# Antibody Fv designs against a pyruvate:ferredoxin oxidoreductase delta subunit

Target, the delta subunit of pyruvate:ferredoxin oxidoreductase and related 2-oxoacid:ferredoxin oxidoreductases from Burkholderiales: MTAPRKALPVIDPQRCTGCGWCVGVCPPHVLSLQVKAGARFGPKRSVLHDAPGCTGCALCAVRCPFDAIRMVRTAT

Starting Fv, numbered sequentially along each chain: VH: EVQLVESGGGLVQPGGSLRLSCAASGFTLSNYYMHWVRQSPGKGLEWVARILPKFGSTRYADSVKGRFTISADTSKNTAYLQMNSLRAEDTAIYYCSRDDFGYGIAFPYWGQGTLVTVSS VL: DIQMTQSPILLSASVGDRVTITCRASQDIYDTLAWYQQRTNGSPRLLIYSADTLQSGVPSRFSGSRSGTDFTLTISSLQPEDEADYYCQQYSTPSDTFGAGTKVEIK

The two are predicted to dock like this:
């Protein structure tokens, strides 16, 4: 019997408004607001910056006001 | 300190309507998910609806979708539950509660409850 | 939908006894589980959140634990004021789900 694979949050950039709610809700603080990679300006979006630190608790997804986050189990 | 006071319960016939109020004090209601949870002898505790007033985000239990509407008046620091097309199975004590999931705490604050009885 | 199966439904014990109440989730909910106490004519009171974290102001005789999808509330030495109904709650999905409850009686 194997343990369930940890689910990680995947942020939908079309739905995410950059409101920061998920950053505040995340107990291990593995999410942050960042501009698009390589950009110097622009709208910030939620990013999972510390995947190893994520516990898979789903609080960010469940409590996102804009339904921008889904929990997806890792393939490996 | 945080206080939640429910009101508006009463006896109503099937198909009728009631509006419940949850008066909040000690915090700014618009910054928190507020929930309605009901309790009946047959079903125990059952989550009903939630609102995050800051963003206007709402969700409902399947059992009440289309019949109940959760809302908030931030100027009165009060949340509401409009209940329409009431059925006998909606008979319950209705609690409001404050969600503290932003701090990793489930429902640390509950009101005293208000009784809704749906009977002919 | 996540079902929370709580057991036992009724538990009768003596003051000083170690009491254990169990909730089983129908799927993995990680640590997103809370325990509540409700005394006769009272509102629910949060005891434990995140499966094993004691809420401020709750006596240390209460503790929570997790093994996979099985969650346990333990009262290490039952006191008269612990006579109440106890509920678990999962909060890993948007529709929070409660267990059916456990009534703890003092015999």
């Amino acid at each position: 019997m194997t343990a369930p694979r940890k689910a990680l949050p995947v942020i939908d950039p079309q739905r995410c408004t950059g409101c920061g709610w998920c950053v505040g809700v995340c107990p291990p603080h593995v999410l942050s607001l960042q501009v698009k990679a390589g950009a110097r300006f622009g709208p910030k979006r939620s990013v999972l910056h510390d995947a190893p630190g994520c516990t898979g608790c789903a609080l960010c997804a469940v409590r996102c006001p804009f339904d921008a986050i889904r929990m997806v189990r890792t393939a490996t | 300190e945080v206080q939640l006071v429910e009101s508006g319960g009463g006896l109503v016939q099937p198909g009728g309507s009631l509006r419940l109020s949850c008066a909040a004090s000690g915090f700014t209601l618009s910054n928190y998910y507020m929930h309605w949870v009901r309790q009946s002898p047959g079903k125990g505790l059952e989550w009903v609806a939630r609102i995050l007033p800051k963003f206007g985000s709402t969700r409902y239990a399947d059992s009440v979708k289309g019949r109940f509407t959760i809302s908030a008046d931030t100027s009165k620091n009060t949340a509401y539950l409009q209940m329409n097309s009431l059925r006998a199975e909606d008979t319950a004590i209705y609690y409001c509660s404050r969600d503290d999931f932003g701090y990793g705490i489930a429902f640390p604050y509950w009101g005293q409850g208000t009784l809704v009885t749906v009977s002919s | 939908d996540i079902q929370m199966t709580q057991s036992p439904i009724l538990l009768s014990a003596s003051v000083g006894d170690r009491v254990t109440i169990t909730c089983r989730a129908s799927q993995d909910i990680y640590d997103t589980l809370a325990w509540y106490q409700q005394r006769t004519n009272g509102s629910p009171r949060l005891l434990i959140y995140s499966a094993d974290t004691l809420q401020s102001g709750v006596p240390s005789r209460f503790s929570g634990s997790r093994s996979g999808t099985d969650f346990t509330l333990t009262i290490s030495s039952l006191q008269p004021e612990d006579e109440a109904d106890y509920y678990c709650q999962q909060y890993s999905t948007p529709s929070d789900t409660f267990g059916a409850g456990t009534k703890v009686e003092i015999k």

All structures here are computed, and each statement about binding is a prediction from a modelled interface, not a measurement.

## Design 1: heavy-chain F55V

With heavy-chain F55V, the design ranks worse than the starting Fv, our first reference. In CDR-H2, F55 lies against the target's loop residues C19, P65 and F66. The valine variant cannot be placed reliably, perhaps because a short, branched side chain cannot cover that nonpolar patch as a ring does.

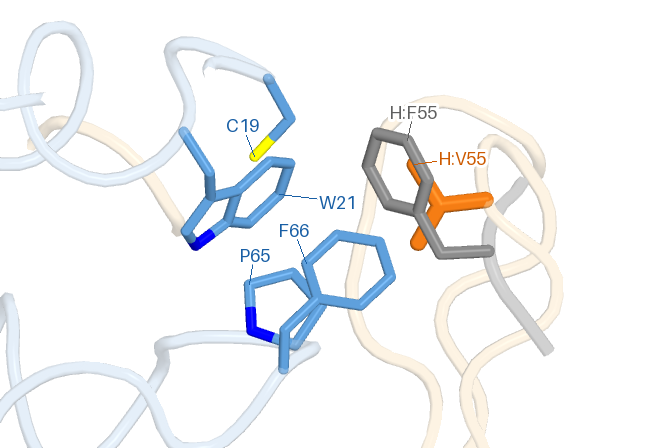
Heavy-chain F55V beside target C19, W21, P65 and F66, with the old side chain gray, the new one orange and target residues blue. The close-ups each come from a single predicted structure, whose polar contacts are dashed; the text goes by what most predictions agree on, which may be fewer bonds.

## Design 2: heavy-chain L52W, light-chain D28V and T93A

Heavy-chain L52W with light-chain D28V and T93A sharply reduces predicted binding. L52, in CDR-H2, rests against target W21 and P65, while D28 only grazes target P4, and T93 is at the fringe of V62 and R63. No dependable pose emerges. Tryptophan may crowd the leucine's site, but the swaps cannot be judged separately.

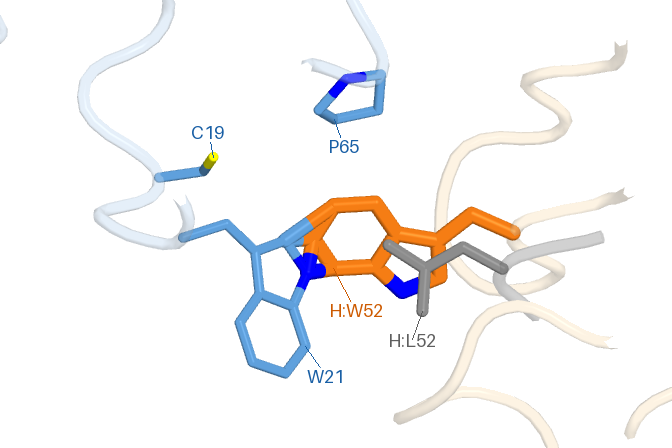
Heavy-chain L52W with target C19, W21 and P65.

## Design 3: light-chain D28E

Light-chain D28E leaves predicted binding essentially unchanged. This CDR-L1 aspartate only brushes target P4, and glutamate finds no lasting partner. Lengthening an acid at the rim seems to matter little, and the reference stays.

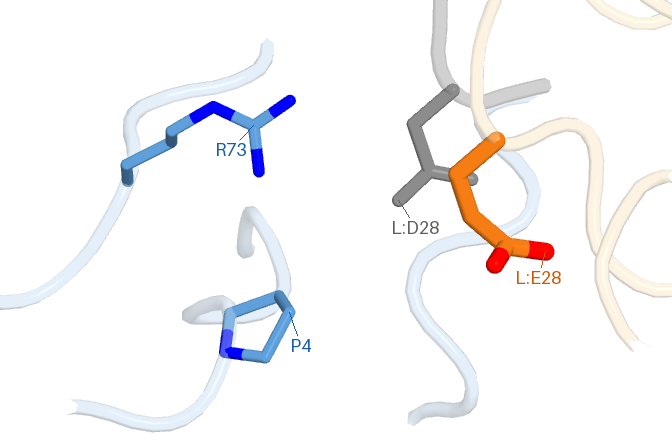
Light-chain D28E with target P4 and R73.

## Design 4: heavy-chain I105A

The modelled interface improves with heavy-chain I105A, which becomes the reference. The CDR-H3 isoleucine has no consistent target contact, whereas alanine sits against target R63 and hydrogen-bonds to it through its own backbone. Removing bulk may let the loop approach the arginine.

Light-chain D28 also gains a salt bridge to target R73, and light-chain Y30 reaches A7 and A58, while light-chain P94 loosens from V62.

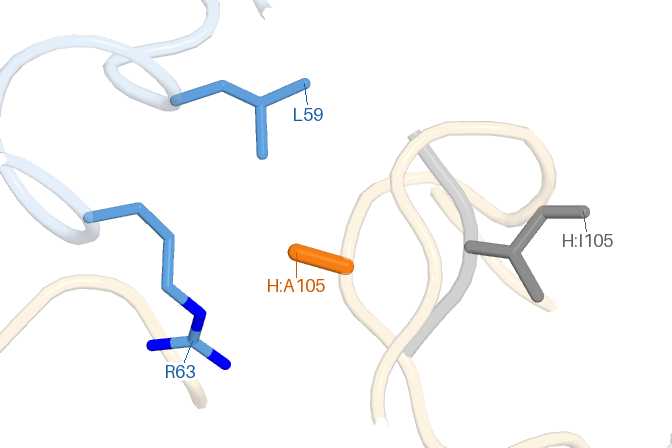
Heavy-chain I105A with target L59 and R63, the old binder laid onto the new pose.

## Design 5: heavy-chain F55I, light-chain Y30F and D96H

Combining heavy-chain F55I with light-chain Y30F and D96H is expected to give a much weaker binder. The swaps remove the ring over target C19, P65 and F66, the hydroxyl of the tyrosine beside A7 and A58, and an acid now only marginally touching R63. The model settles on no trustworthy pose. Losing F55 echoes design 1, though either light-chain swap could contribute.

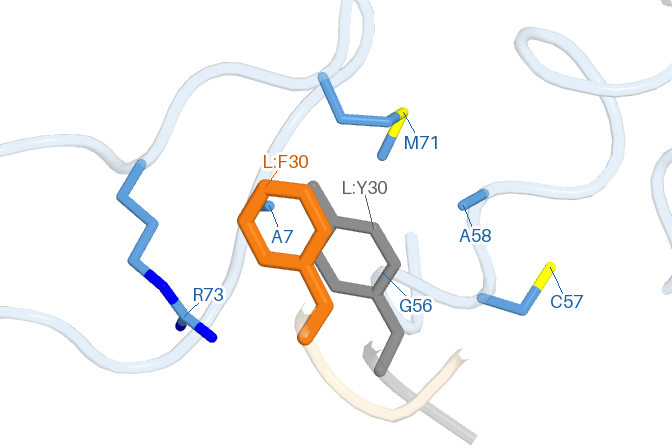
Light-chain Y30F with target A7, G56, C57, A58, M71 and R73.

## Design 6: heavy-chain F55R

Predicted affinity decreases steeply with heavy-chain F55R. The phenylalanine's contacts with target C19, P65 and F66 give way to an uncertain pose. Arginine has reach, but its flexibility and charge probably suit this nonpolar patch poorly.

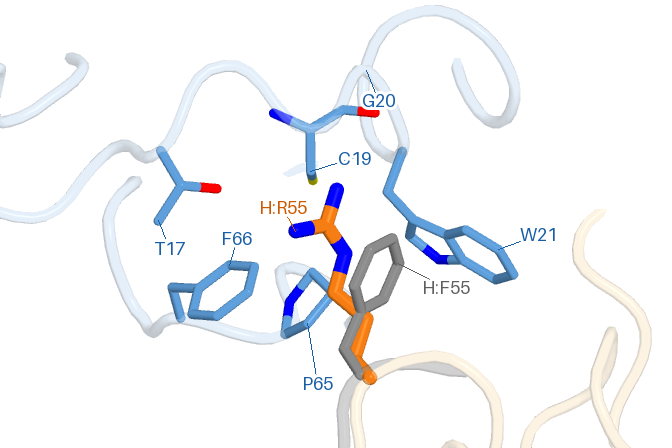
Heavy-chain F55R with target T17, C19, G20, W21, P65 and F66, the variant laid onto the earlier design's pose.

## Design 7: light-chain Y91M and D96K

The CDR-L3 pair, light-chain Y91M and D96K, ranks far worse. In the reference, Y91 leans on target L59 and D96 lies near R63, but the variant's placement is unresolved. Lysine could repel that arginine, and methionine may fit L59 less well. Neither effect is isolated.

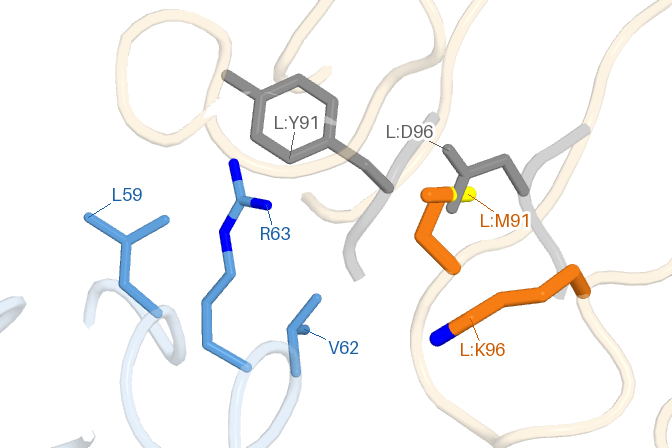
Light-chain Y91M and D96K with target L59, V62 and R63.

## Design 8: heavy-chain Y33H and F101P, light-chain Y91G

Under heavy-chain Y33H and F101P plus light-chain Y91G, the modelled interface deteriorates. In CDR-H1, histidine keeps the tyrosine's contacts with target W21 and R63 but loses its hydrogen bond to the R63 backbone. F101 lies across W21 and V25, whereas proline retains only V25. Glycine gives up L59 and just skims V62.

Heavy-chain A105 also loses its hold on R63, and light-chain Y30 leaves A58. The smaller side chains appear to thin the interface in several places at once.

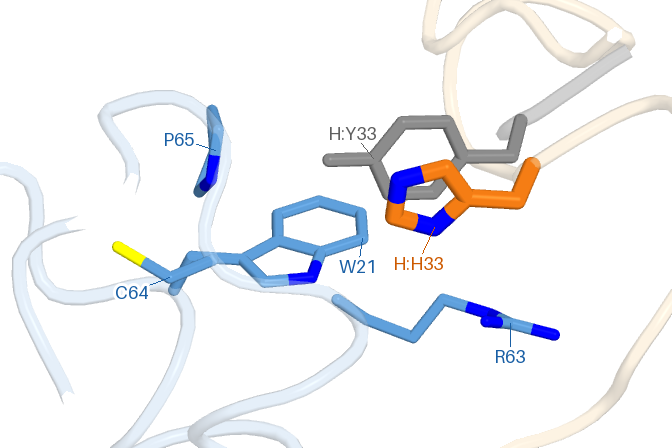
Heavy-chain Y33H with target W21, R63, C64 and P65.

## Design 9: heavy-chain F101R, light-chain P94N

Predicted affinity increases with heavy-chain F101R and light-chain P94N, and both enter the reference. The CDR-H3 arginine keeps the phenylalanine's contacts with target W21 and V25, adds G24, and hydrogen-bonds to the W21 backbone. Its long stem can lie along this helix while its tip donates to a carbonyl.

Light-chain position 94 stays peripheral to target V62, and light-chain Y30 loses A7. The contacts point toward F101R, but it is not tested alone.

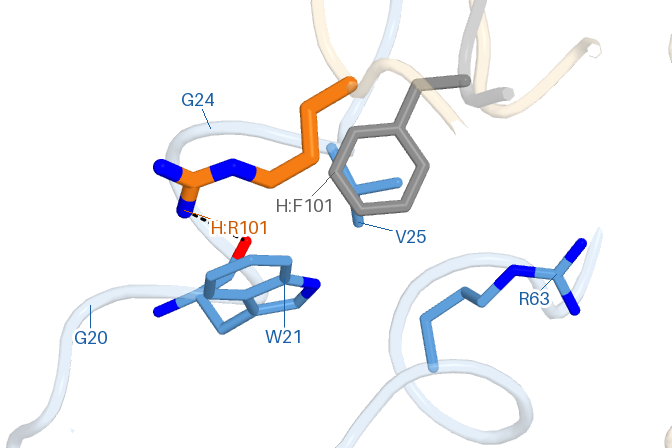
Heavy-chain F101R with target G20, W21, G24, V25 and R63.

## Design 10: heavy-chain R50Y

Heavy-chain R50Y makes the modelled interface deteriorate badly. R50, in CDR-H2, hydrogen-bonds to the backbone of target V62, despite sitting near the like-charged R63. Tyrosine removes that repulsion yet yields no credible pose. Lost hydrogen bonding or an ill-fitting ring may outweigh any electrostatic relief.

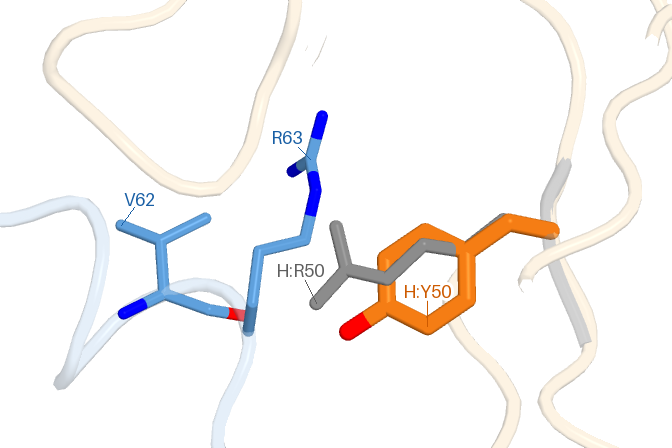
Heavy-chain R50Y with target V62 and R63, the variant laid onto the earlier design's pose.

## Design 11: heavy-chain D99E

Heavy-chain D99E is expected to be a stronger binder and takes over as the reference. The CDR-H3 aspartate already forms a salt bridge with target R63. Glutamate keeps it and also lies against the arginine, although heavy-chain A105 loses its own close fit there. The extra methylene plausibly provides a snugger charge pair.

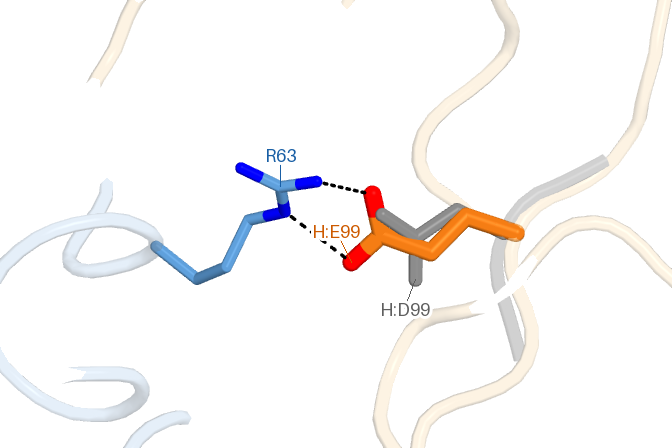
Heavy-chain D99E with target R63.

## Design 12: heavy-chain F55T

With heavy-chain F55T, predicted binding is greatly reduced. Threonine still touches target P65 and F66 but no longer reaches C19. Every replacement tried here lacks an aromatic ring, suggesting that a broad, flat face is what spans these loops.

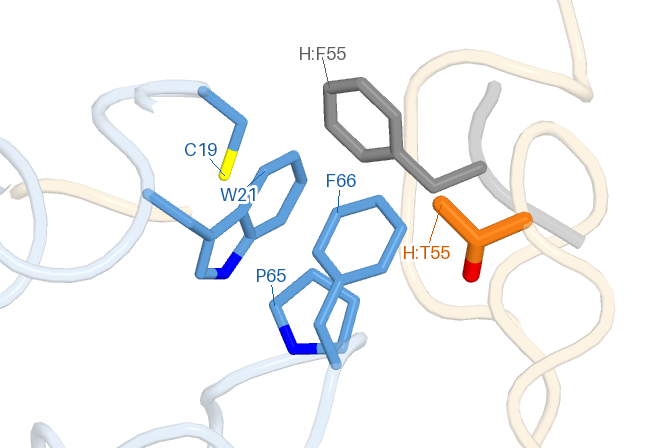
Heavy-chain F55T with target C19, W21, P65 and F66.

## Design 13: heavy-chain S57N, light-chain T32L

Heavy-chain S57N with light-chain T32L ranks about level with the reference, so the pair is set aside. Asparagine in CDR-H2 meets target P65 as serine does, and leucine in CDR-L1 keeps the threonine's C57 and L59 contacts. Target L59 merely trades light-chain Y91 for heavy-chain A105.

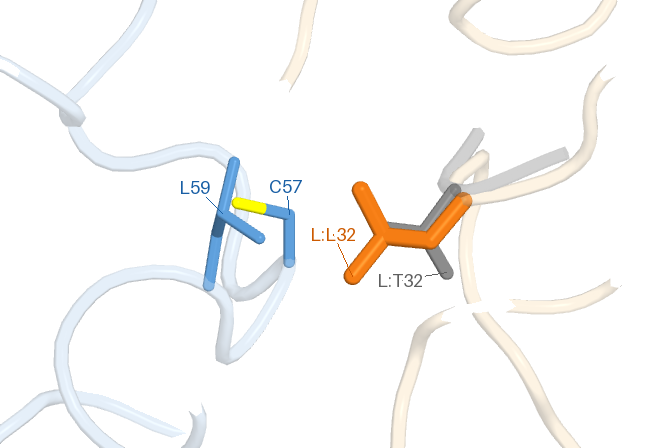
Light-chain T32L with target C57 and L59.

## Design 14: heavy-chain H35D and R59T

Heavy-chain H35D and R59T together decrease predicted affinity. H35, in CDR-H1, is at the edge of target R63, and aspartate establishes no contact despite its complementary charge. Threonine at CDR-H2 position 59 loses the salt bridge to target D67.

Heavy-chain R101 gains a hydrogen bond to the target's G20 backbone, but heavy-chain R50 loses its bond to V62, heavy-chain E99 fits less closely against R63, and light-chain T32 leaves C57. The broken salt bridge is a plausible cost, though H35D may share the responsibility.

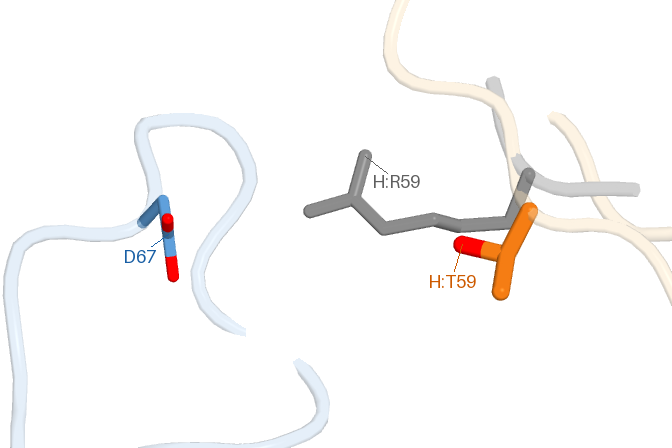
Heavy-chain R59T with target D67.

## Design 15: heavy-chain S57N, light-chain T32L and Y91F

Predicted binding is improved by heavy-chain S57N with light-chain T32L and Y91F, giving a new reference. N57 stays against target P65. L32 exchanges the threonine's C57 and L59 contacts for A58, L59 and V62, while F91 gives up the tyrosine's L59 contact and only brushes V62 and R63.

Light-chain Y30 moves from target G56 to A58 and M71, and the salt bridge between light-chain D28 and R73 reappears. Heavy-chain R50 loses its V62 hydrogen bond.

Only Y91F separates this from design 13, so it makes the difference in this background. Removing the hydroxyl may let the leucine settle against the nonpolar face of the target's helix.

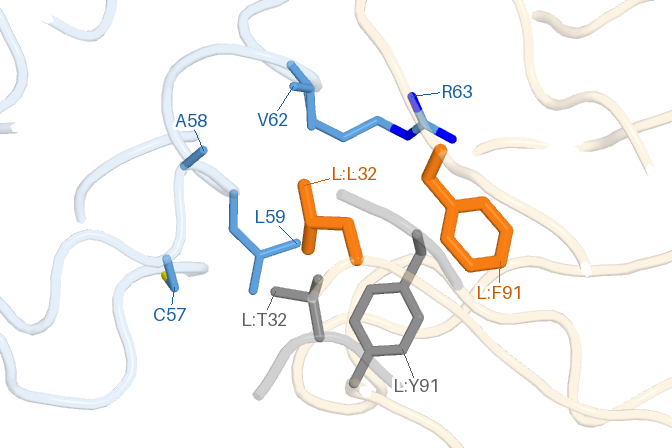
Light-chain T32L and Y91F with target C57, A58, L59, V62 and R63.

## The resulting Fv

Design 15 is the best overall, ranking far better than the start with a confidently modelled interface. It carries heavy-chain S57N, D99E, F101R and I105A, and light-chain T32L, Y91F and P94N.

Final sequence: VH: EVQLVESGGGLVQPGGSLRLSCAASGFTLSNYYMHWVRQSPGKGLEWVARILPKFGNTRYADSVKGRFTISADTSKNTAYLQMNSLRAEDTAIYYCSREDRGYGAAFPYWGQGTLVTVSS VL: DIQMTQSPILLSASVGDRVTITCRASQDIYDLLAWYQQRTNGSPRLLIYSADTLQSGVPSRFSGSRSGTDFTLTISSLQPEDEADYYCQQFSTNSDTFGAGTKVEIK

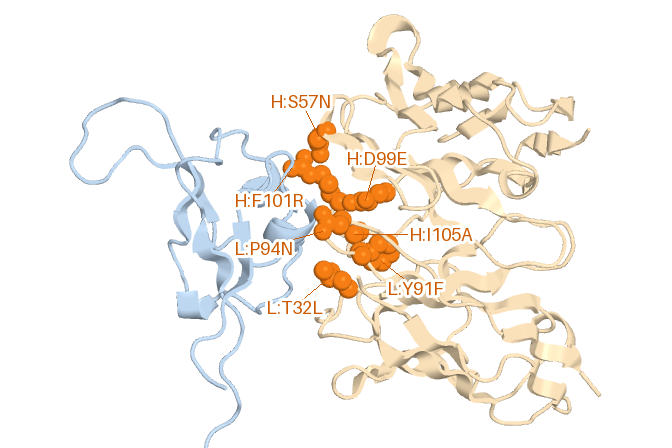
The whole final complex, target pale blue and binder pale orange, with side chains that differ from the start as orange spheres.

## What the predictions favor

Target R63 is the hub. The predictions favor acidic partners at heavy-chain E99 and light-chain D96, with a small residue at heavy-chain 105 nearby. Heavy-chain Y33 hydrogen-bonds to the R63 backbone, and the backbone of light-chain S92 also bonds to this arginine. Heavy-chain R50 is worth keeping despite its like charge, although only tyrosine is tried in its place.

The target's C19, W21, P65 and F66 call for nonpolar cover from heavy-chain F55 and L52, with the long heavy-chain R101 along W21 and G24. Target A58, L59 and V62 suit light-chain L32 when paired with F91, while light-chain Y30 covers C57, A58 and M71. Salt bridges from heavy-chain R59 to target D67 and light-chain D28 to target R73 complete the edges.

Above all, the predictions argue against valine, threonine or arginine in place of heavy-chain F55. More tentatively, since these swaps come only in combinations, they discourage enlarging heavy-chain L52, shrinking heavy-chain Y33 or light-chain position 91, and removing the charge of heavy-chain R59 or light-chain D96.